# Fitting a minibinder to fungal cofilin

An exposed strand edge offers backbone groups that need hydrogen-bond partners, while hydrophobic side chains beside it need shelter from water. This site on fungal cofilin, an actin-binding protein, presents both, bordered by charged residues. An 88-residue minibinder must accommodate them together. All structures and outcomes here are computed, with predicted interface scores standing in for measured affinities.

Target sequence: MSRSGVAVASDCVTTFEELKLRKSSRYIIYKLNETKTQIVVDKASTETDYEAFLTDLPENDCRWAVYDFAYKLSEGEGERNKIVFISWSPDNAPVRV

Starting binder: GEYIIKYTVVLKNGYIVTVFIIKIKGARIIILIVDPANEDGDDDDDDDDDDDDEDEIEVLIFFRFAKYLKRLEVNEEDFDDLLEVLNQ

In silico complex, binder last:
Amino acid sequence: MSRSGVAVASDCVTTFEELKLRKSSRYIIYKLNETKTQIVVDKASTETDYEAFLTDLPENDCRWAVYDFAYKLSEGEGERNKIVFISWSPDNAPVRV
Amino acid sequence: GEYIIKYTVVLKNGYIVTVFIIKIKGARIIILIVDPANEDGDDDDDDDDDDDDEDEIEVLIFFRFAKYLKRLEVNEEDFDDLLEVLNQ
Repeated sequence: MSRSGVAVASDCVTTFEELKLRKSSRYIIYKLNETKTQIVVDKASTETDYEAFLTDLPENDCRWAVYDFAYKLSEGEGERNKIVFISWSPDNAPVRV
Repeated sequence: GEYIIKYTVVLKNGYIVTVFIIKIKGARIIILIVDPANEDGDDDDDDDDDDDDEDEIEVLIFFRFAKYLKRLEVNEEDFDDLLEVLNQ
């Protein structure tokens, strides 16, 4: 009997590697597929404005995300990056297994 | 209510994972930051010439965590279970 394991689509990993290694996108949003058996890529975006990322998060469904957070500690120094992983769980989302 | 909880764990493979659990009105947000443990040393030797396996390891830690979160309501009492999952 299989235990509720949710698979990860192979392009979830390859899309992340392209973001990290080639900066092909600024953020990736992941979702469950329609049968809720697999995590798949929902969207990858090059938009640098945080408002774009926030707009891509639905108010009534869960998502996961990877965001390549760019920042500067002080002016005059080059841009630094920190990749963060995010789980978005709005209260109005269906949360059934 | 609303709250922010922070955990920092050191995994058996040397990675450091920082977890923020943020409950706001209308949503729960979890932020995970995964770092290798030994980045503060000099990197003038051949100790970091391997390859890109670190990228795959980071994202696998994330997806293991994401799958775990779908099964549980995360609160501070679940920290030991979280640590066990991350240390697989």

The binder's third strand pairs with the backbone of target F85, S87 and S89. Its helix lays V59, F62 and F63 across a patch that includes target V8, F16, Y30 and F85. Binder K23, D35 and E58 form salt bridges with target D91, K82 and K20, respectively.

Each mutant is made from, and compared with, the incumbent, the best design so far. Residues belong to the binder unless marked as the target's.

## 1. G41->E/D50->G/L69->T

Problem: What follows from two loop substitutions and a smaller, polar residue in the helix?

Solution: The calculation favors this mutant, which becomes the incumbent. Neither loop position has a steady target contact before or after. L69 grazes target S87, whereas T69 grazes target W64, and F65 now rests against target S87. The helix may settle differently, but no substitution can be credited alone.

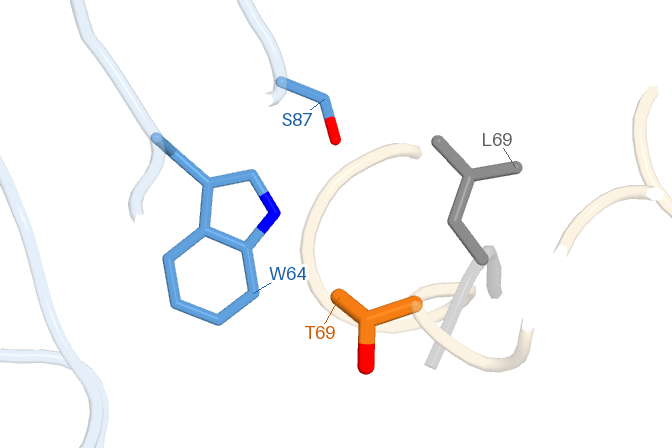
L69->T is shown beside target W64 and S87, with the old side chain gray, the new one orange and target residues blue. These views use one predicted model apiece and draw its polar contacts as dashes; the text goes by what most predictions agree on, which may be fewer bonds.

## 2. D55->T/E58->T/F63->V

Problem: How does the helix fare with two acids neutralized and a ring removed?

Solution: Binding is predicted to weaken. Positions 55 and 58 lose their salt bridges to target K20, although T58 meets target F16 and F85. V63 keeps target V8 but not C12, Y30 or I39. Lost charge pairing is a plausible cost, though it is not isolated.

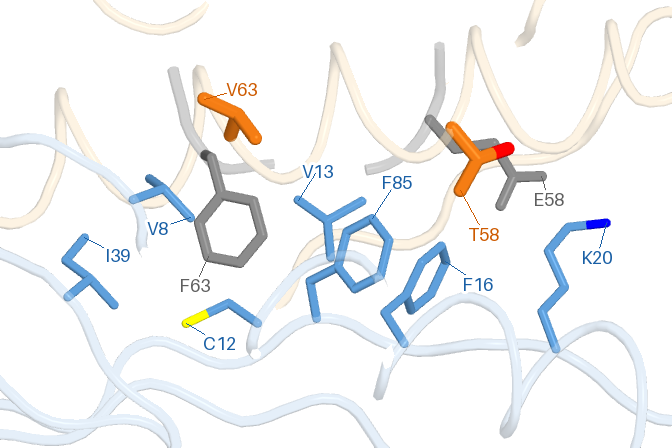
F63->V and E58->T appear with target V8, F16, K20 and F85.

## 3. A27->N/L32->V/V59->E

Problem: What if two strand substitutions accompany a new acid in the helix?

Solution: This mutant is inferior by the score. N27 and V32 preserve their predecessors' contacts. E59, however, loses target V13 and sits near target E17, suggesting that repulsion replaces a hydrophobic contact.

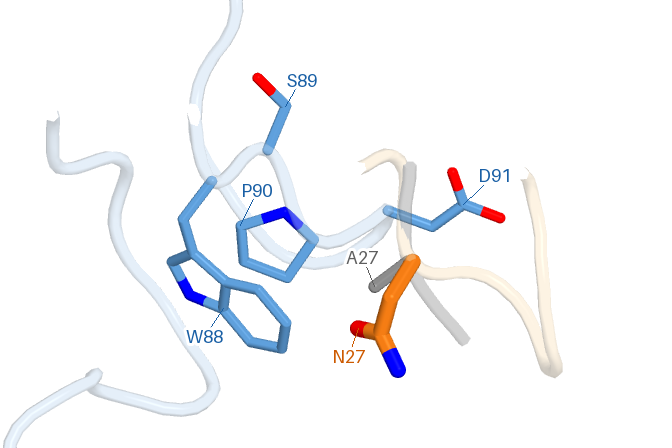
A27->N is drawn with target W88 and P90.

## 4. G26->N/T69->N/R71->E

Problem: Do a loop asparagine, a helix asparagine and a charge reversal matter?

Solution: The score is essentially unchanged, and the incumbent stays. N26 retains the backbone hydrogen bond to target D91. N69 gains a hydrogen bond to target R96, while E71 gives up glancing contacts with target P90 and D91. These effects may be small or may cancel.

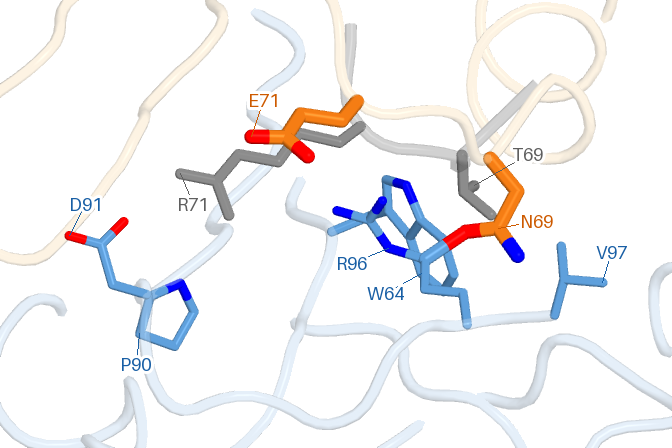
T69->N and R71->E appear with target W64, P90, D91 and R96.

## 5. A27->L/V59->A/F62->K

Problem: What happens when a strand residue grows and two helix hydrophobes become alanine and lysine?

Solution: The calculation strongly disfavors the mutant and finds no reliable bound arrangement. In the incumbent, A27 meets target W88 and P90, while V59 and F62 cover the hydrophobic patch. Shrinking that cover and burying a charge are likely costs, but the new contacts are unknown.

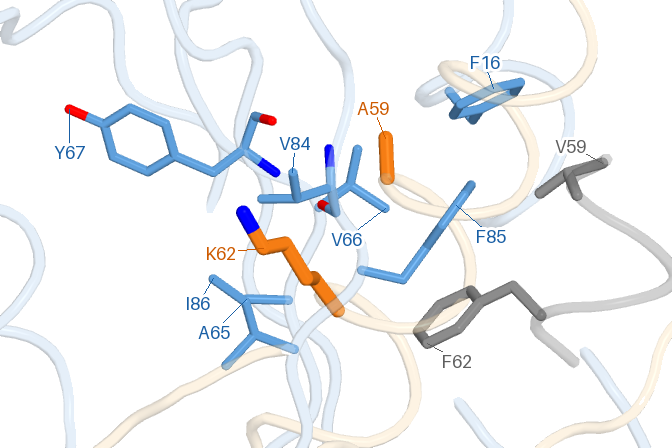
F62->K and V59->A are laid onto the incumbent's pose near target F16, V66 and F85.

## 6. K23->Y/I29->V/F62->W

Problem: How do a tyrosine and a valine in the strands combine with a larger helix ring?

Solution: A weaker binder is expected. Y23 loses the salt bridge to target D91, while V29 still touches target W88. W62 contacts target V66 and F85 but leaves target Y30 and W64. Either the missing charge or the altered ring fit could be responsible.

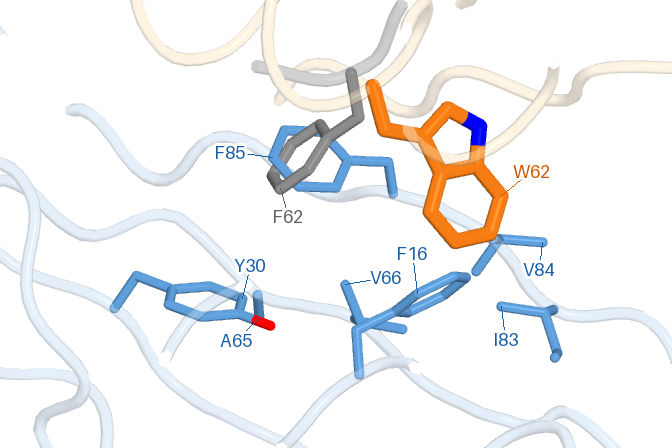
F62->W is shown among target Y30, V66 and F85.

## 7. I29->M/A66->I/R71->G

Problem: What results from a strand methionine, with isoleucine and glycine in the helix?

Solution: Binding is predicted to be greatly impaired. M29 adds target I86 and I66 adds target I39, but F62 loses target W64 and F63 loses target Y30 and I39. Bulk at 66 may displace its neighbors, and glycine, replacing a lightly engaged arginine, may destabilize the helix.

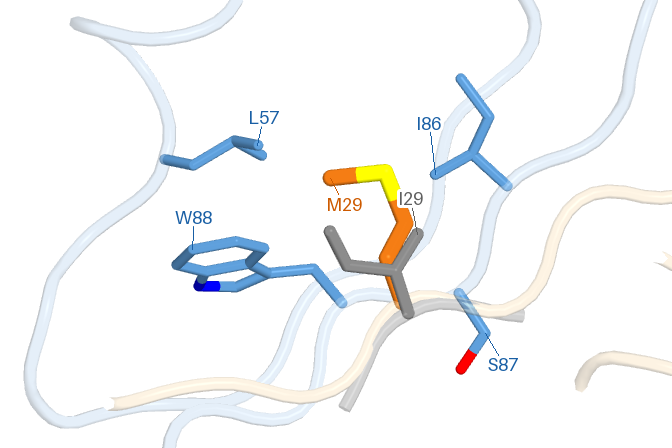
I29->M appears beside target I86 and W88.

## 8. G26->N/I30->R/L32->T

Problem: How does the design respond to polar side chains in the third strand and preceding loop?

Solution: It is far inferior by the score, and its placement on cofilin is uncertain. In the incumbent, I30 and L32 pair with target S87 and F85 through the backbone. Their nonpolar side chains may shield those bonds or support the fold.

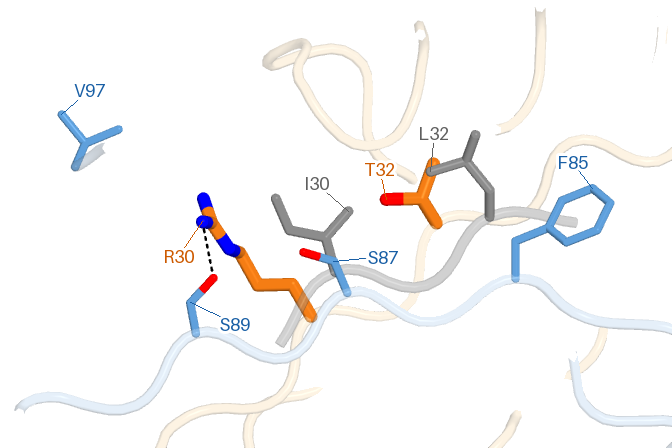
I30->R and L32->T are drawn with target F85, S87 and S89.

## 9. D55->T/F63->K/K67->L

Problem: What if the helix loses an acid and its lysine moves one turn, replacing a ring?

Solution: The calculation disfavors this combination. T55 loses the salt bridge to target K20, though E54 forms one instead. L67 reaches target V6, but K63 retains only target V8 from the ring's contacts. A charge probably suits that nonpolar surface poorly.

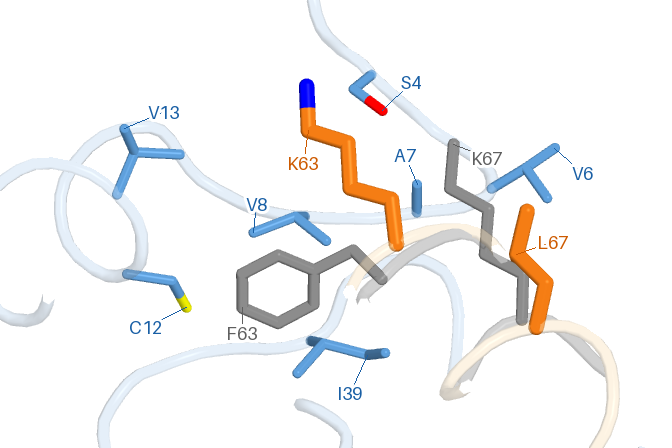
F63->K and K67->L appear with target V6, V8, C12 and I39.

## 10. F63->V/K70->A/L72->T

Problem: What comes of shrinking two helix side chains and one in the following loop?

Solution: Binding is predicted to improve, and this mutant becomes the incumbent. V63 again keeps only target V8. A70 meets target V6 and W64, where K70 touched target V97, and T72 newly brushes target R96. I30 gains contact with target S87, as do L32 and F65 with target F85. Smaller residues may let the binder seat more closely. Since mutant 2 also carries V63, its companions or their context evidently matter.

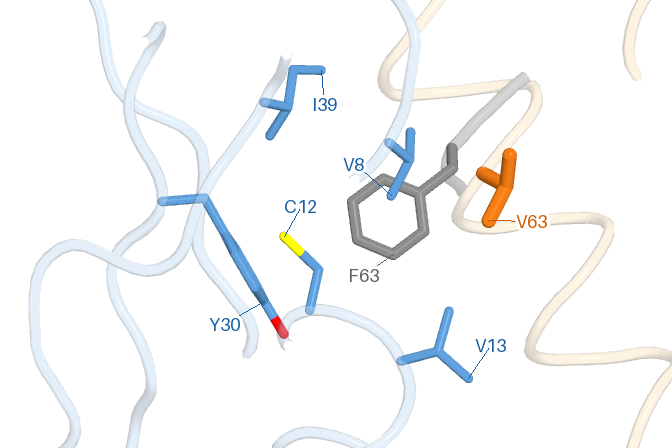
F63->V is shown with target V8, C12, Y30 and I39.

## 11. R28->Y/L32->M/E58->T

Problem: How do two strand substitutions fare alongside the removal of a helix acid?

Solution: They are predicted to impair binding. Backbone pairing survives at 28 and 32, but I30 and I33 lose packing against target S87 and V84. T58 trades the target K20 salt bridge for target F16 and F85, as in mutant 2, hinting that the acid is useful.

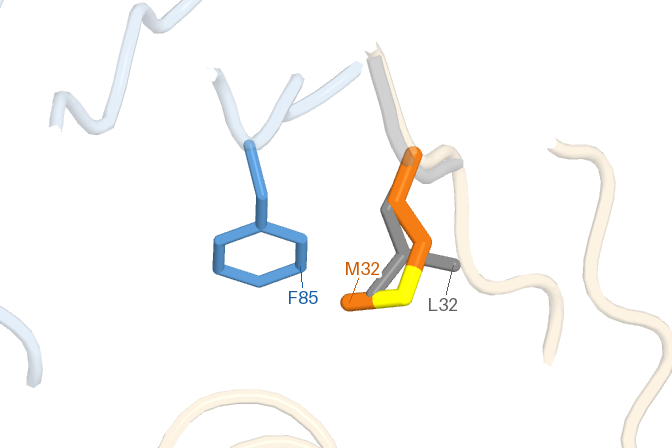
L32->M is drawn beside target F85.

## 12. I31->F/D43->A/D55->T

Problem: What is the effect of adding a strand ring and removing loop and helix aspartates?

Solution: Predicted binding is about level, so the incumbent remains. F31 presses against target V84 and I86, which I31 only skims, and T55 gains a hydrogen bond to target K20. Neither aspartate steadily contacts cofilin in this incumbent, which may explain why they seem dispensable.

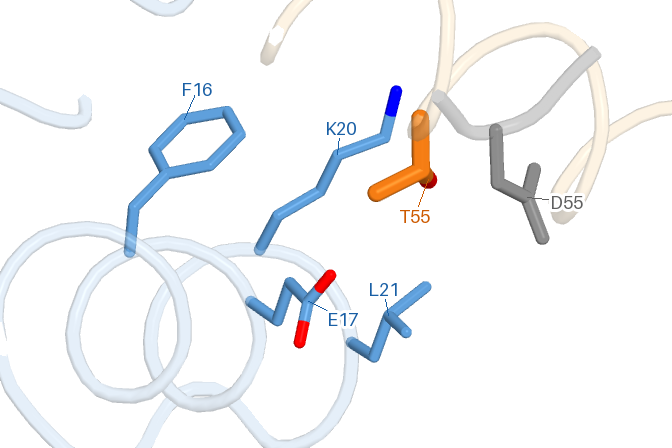
D55->T appears near target E17 and K20.

## 13. I31->V/F62->W/F65->K

Problem: What if a strand residue shrinks while two helix phenylalanines become tryptophan and lysine?

Solution: A much weaker binder is expected, with no dependable model of the complex. In the incumbent, I31 contributes little contact, but F62 covers target Y30, V66 and F85, and F65 lies along target F85, I86 and S87. Extra bulk and charge probably disrupt this cluster.

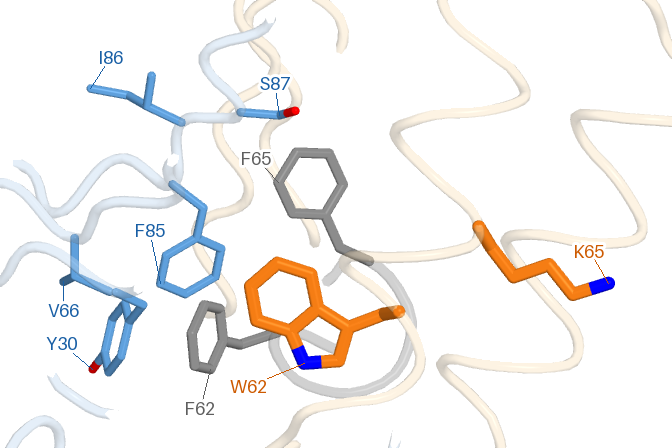
F62->W and F65->K are laid onto the incumbent's pose beside target Y30, V66, F85 and S87.

## 14. G26->M/I30->S/L32->I

Problem: How does a loop methionine combine with serine and isoleucine in the strand?

Solution: The mutant is heavily disfavored by the calculation. The substituted positions keep their backbone hydrogen bonds, and I32 still touches target F85, but S30 loses packing against target S87. Those contacts hardly explain so large a drop. Losing a flexible glycine or a strand-favoring isoleucine may strain the fold.

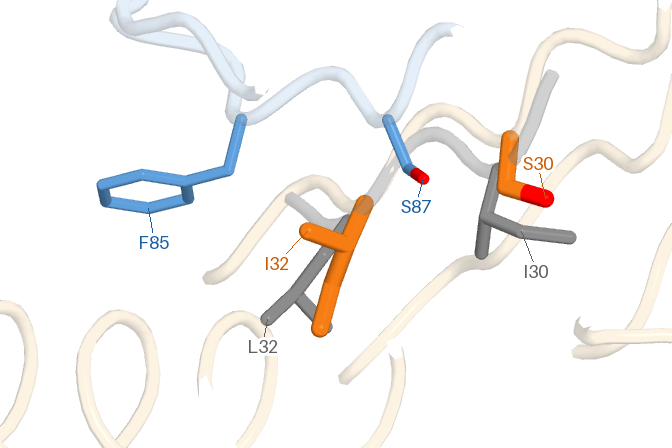
I30->S and L32->I are shown with target F85 and S87.

## 15. R28->S/I30->F/K67->R

Problem: What do serine and phenylalanine in the strand, plus arginine in the helix, produce?

Solution: By the score, the result is inferior. S28 and F30 maintain backbone pairing, and R67 keeps target V8 while adding a hydrogen bond to the backbone of target V6. F30 loses packing against target S87, suggesting that shape matters here as well as hydrophobicity.

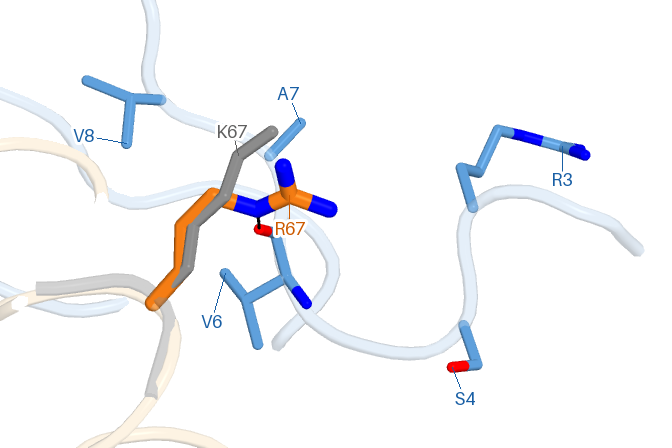
K67->R appears beside target V6 and V8.

## 16. G26->V/I29->M/T69->F

Problem: How do nonpolar substitutions in the loop, strand and helix fare together?

Solution: Binding is predicted to weaken sharply. V26 keeps its backbone bond and M29 again adds target I86. F69 touches target W64 and S87 but loses the hydrogen bonds that T69 makes to target W64 and R96 in this incumbent. That loss may matter, although M29 and a hydrophobic residue at 26 each also occur in another strongly disfavored mutant.

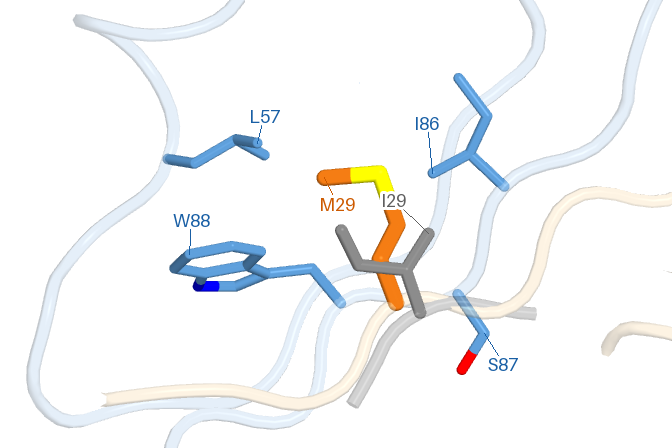
I29->M is drawn with target L57, I86 and W88.

## 17. L32->I/D35->E/V59->N

Problem: What happens when two conservative strand substitutions accompany an amide in the helix?

Solution: The calculation shows no clear preference, and the incumbent stays. I32 preserves the contacts with target F85, and E35 keeps the salt bridge to target K82. N59 leaves target F16 but retains target V13 and hydrogen-bonds to target E17 and K20. A neutral amide may suit this boundary better than the acid of mutant 3.

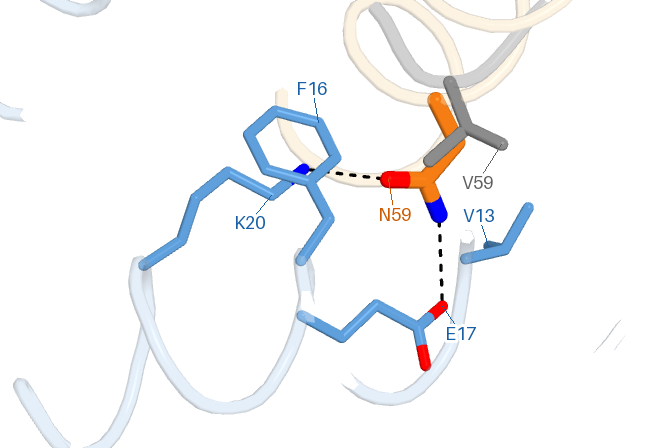
V59->N is shown among target V13, F16, E17 and K20.

## What cofilin wants from a binder

The overall best is mutant 10, far superior to the start by the score and confidently modelled. It carries G41->E/D50->G/F63->V/L69->T/K70->A/L72->T.

Final binder: GEYIIKYTVVLKNGYIVTVFIIKIKGARIIILIVDPANEDEDDDDDDDDGDDDEDEIEVLIFVRFAKYTARTEVNEEDFDDLLEVLNQ

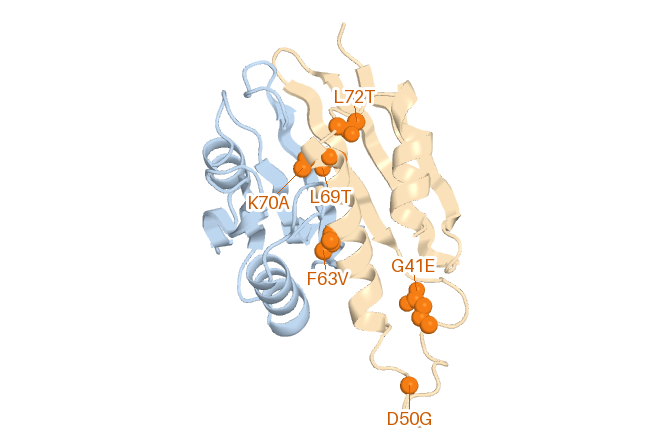
The final complex shows cofilin in pale blue and the binder in pale orange, with side chains that differ from the start as orange spheres.

Because substitutions come in groups, individual preferences remain inferences. The predictions favor backbone pairing of binder positions 28, 30 and 32 with target S89, S87 and F85, with isoleucine at 30 and leucine or isoleucine at 32. They favor phenylalanines at 62 and 65 around target F85, followed by the compact combination of V63, A66, hydrogen-bonding T69 and A70. At the rim, they favor lysine at 23 and acids at 35 and 58, opposite target D91, K82 and K20.

The calculation disfavors mutants that put charges at 59, 62, 63 or 65, replace I30, or introduce a hydrophobic residue at 26 or methionine at 29, even when they gain contacts elsewhere.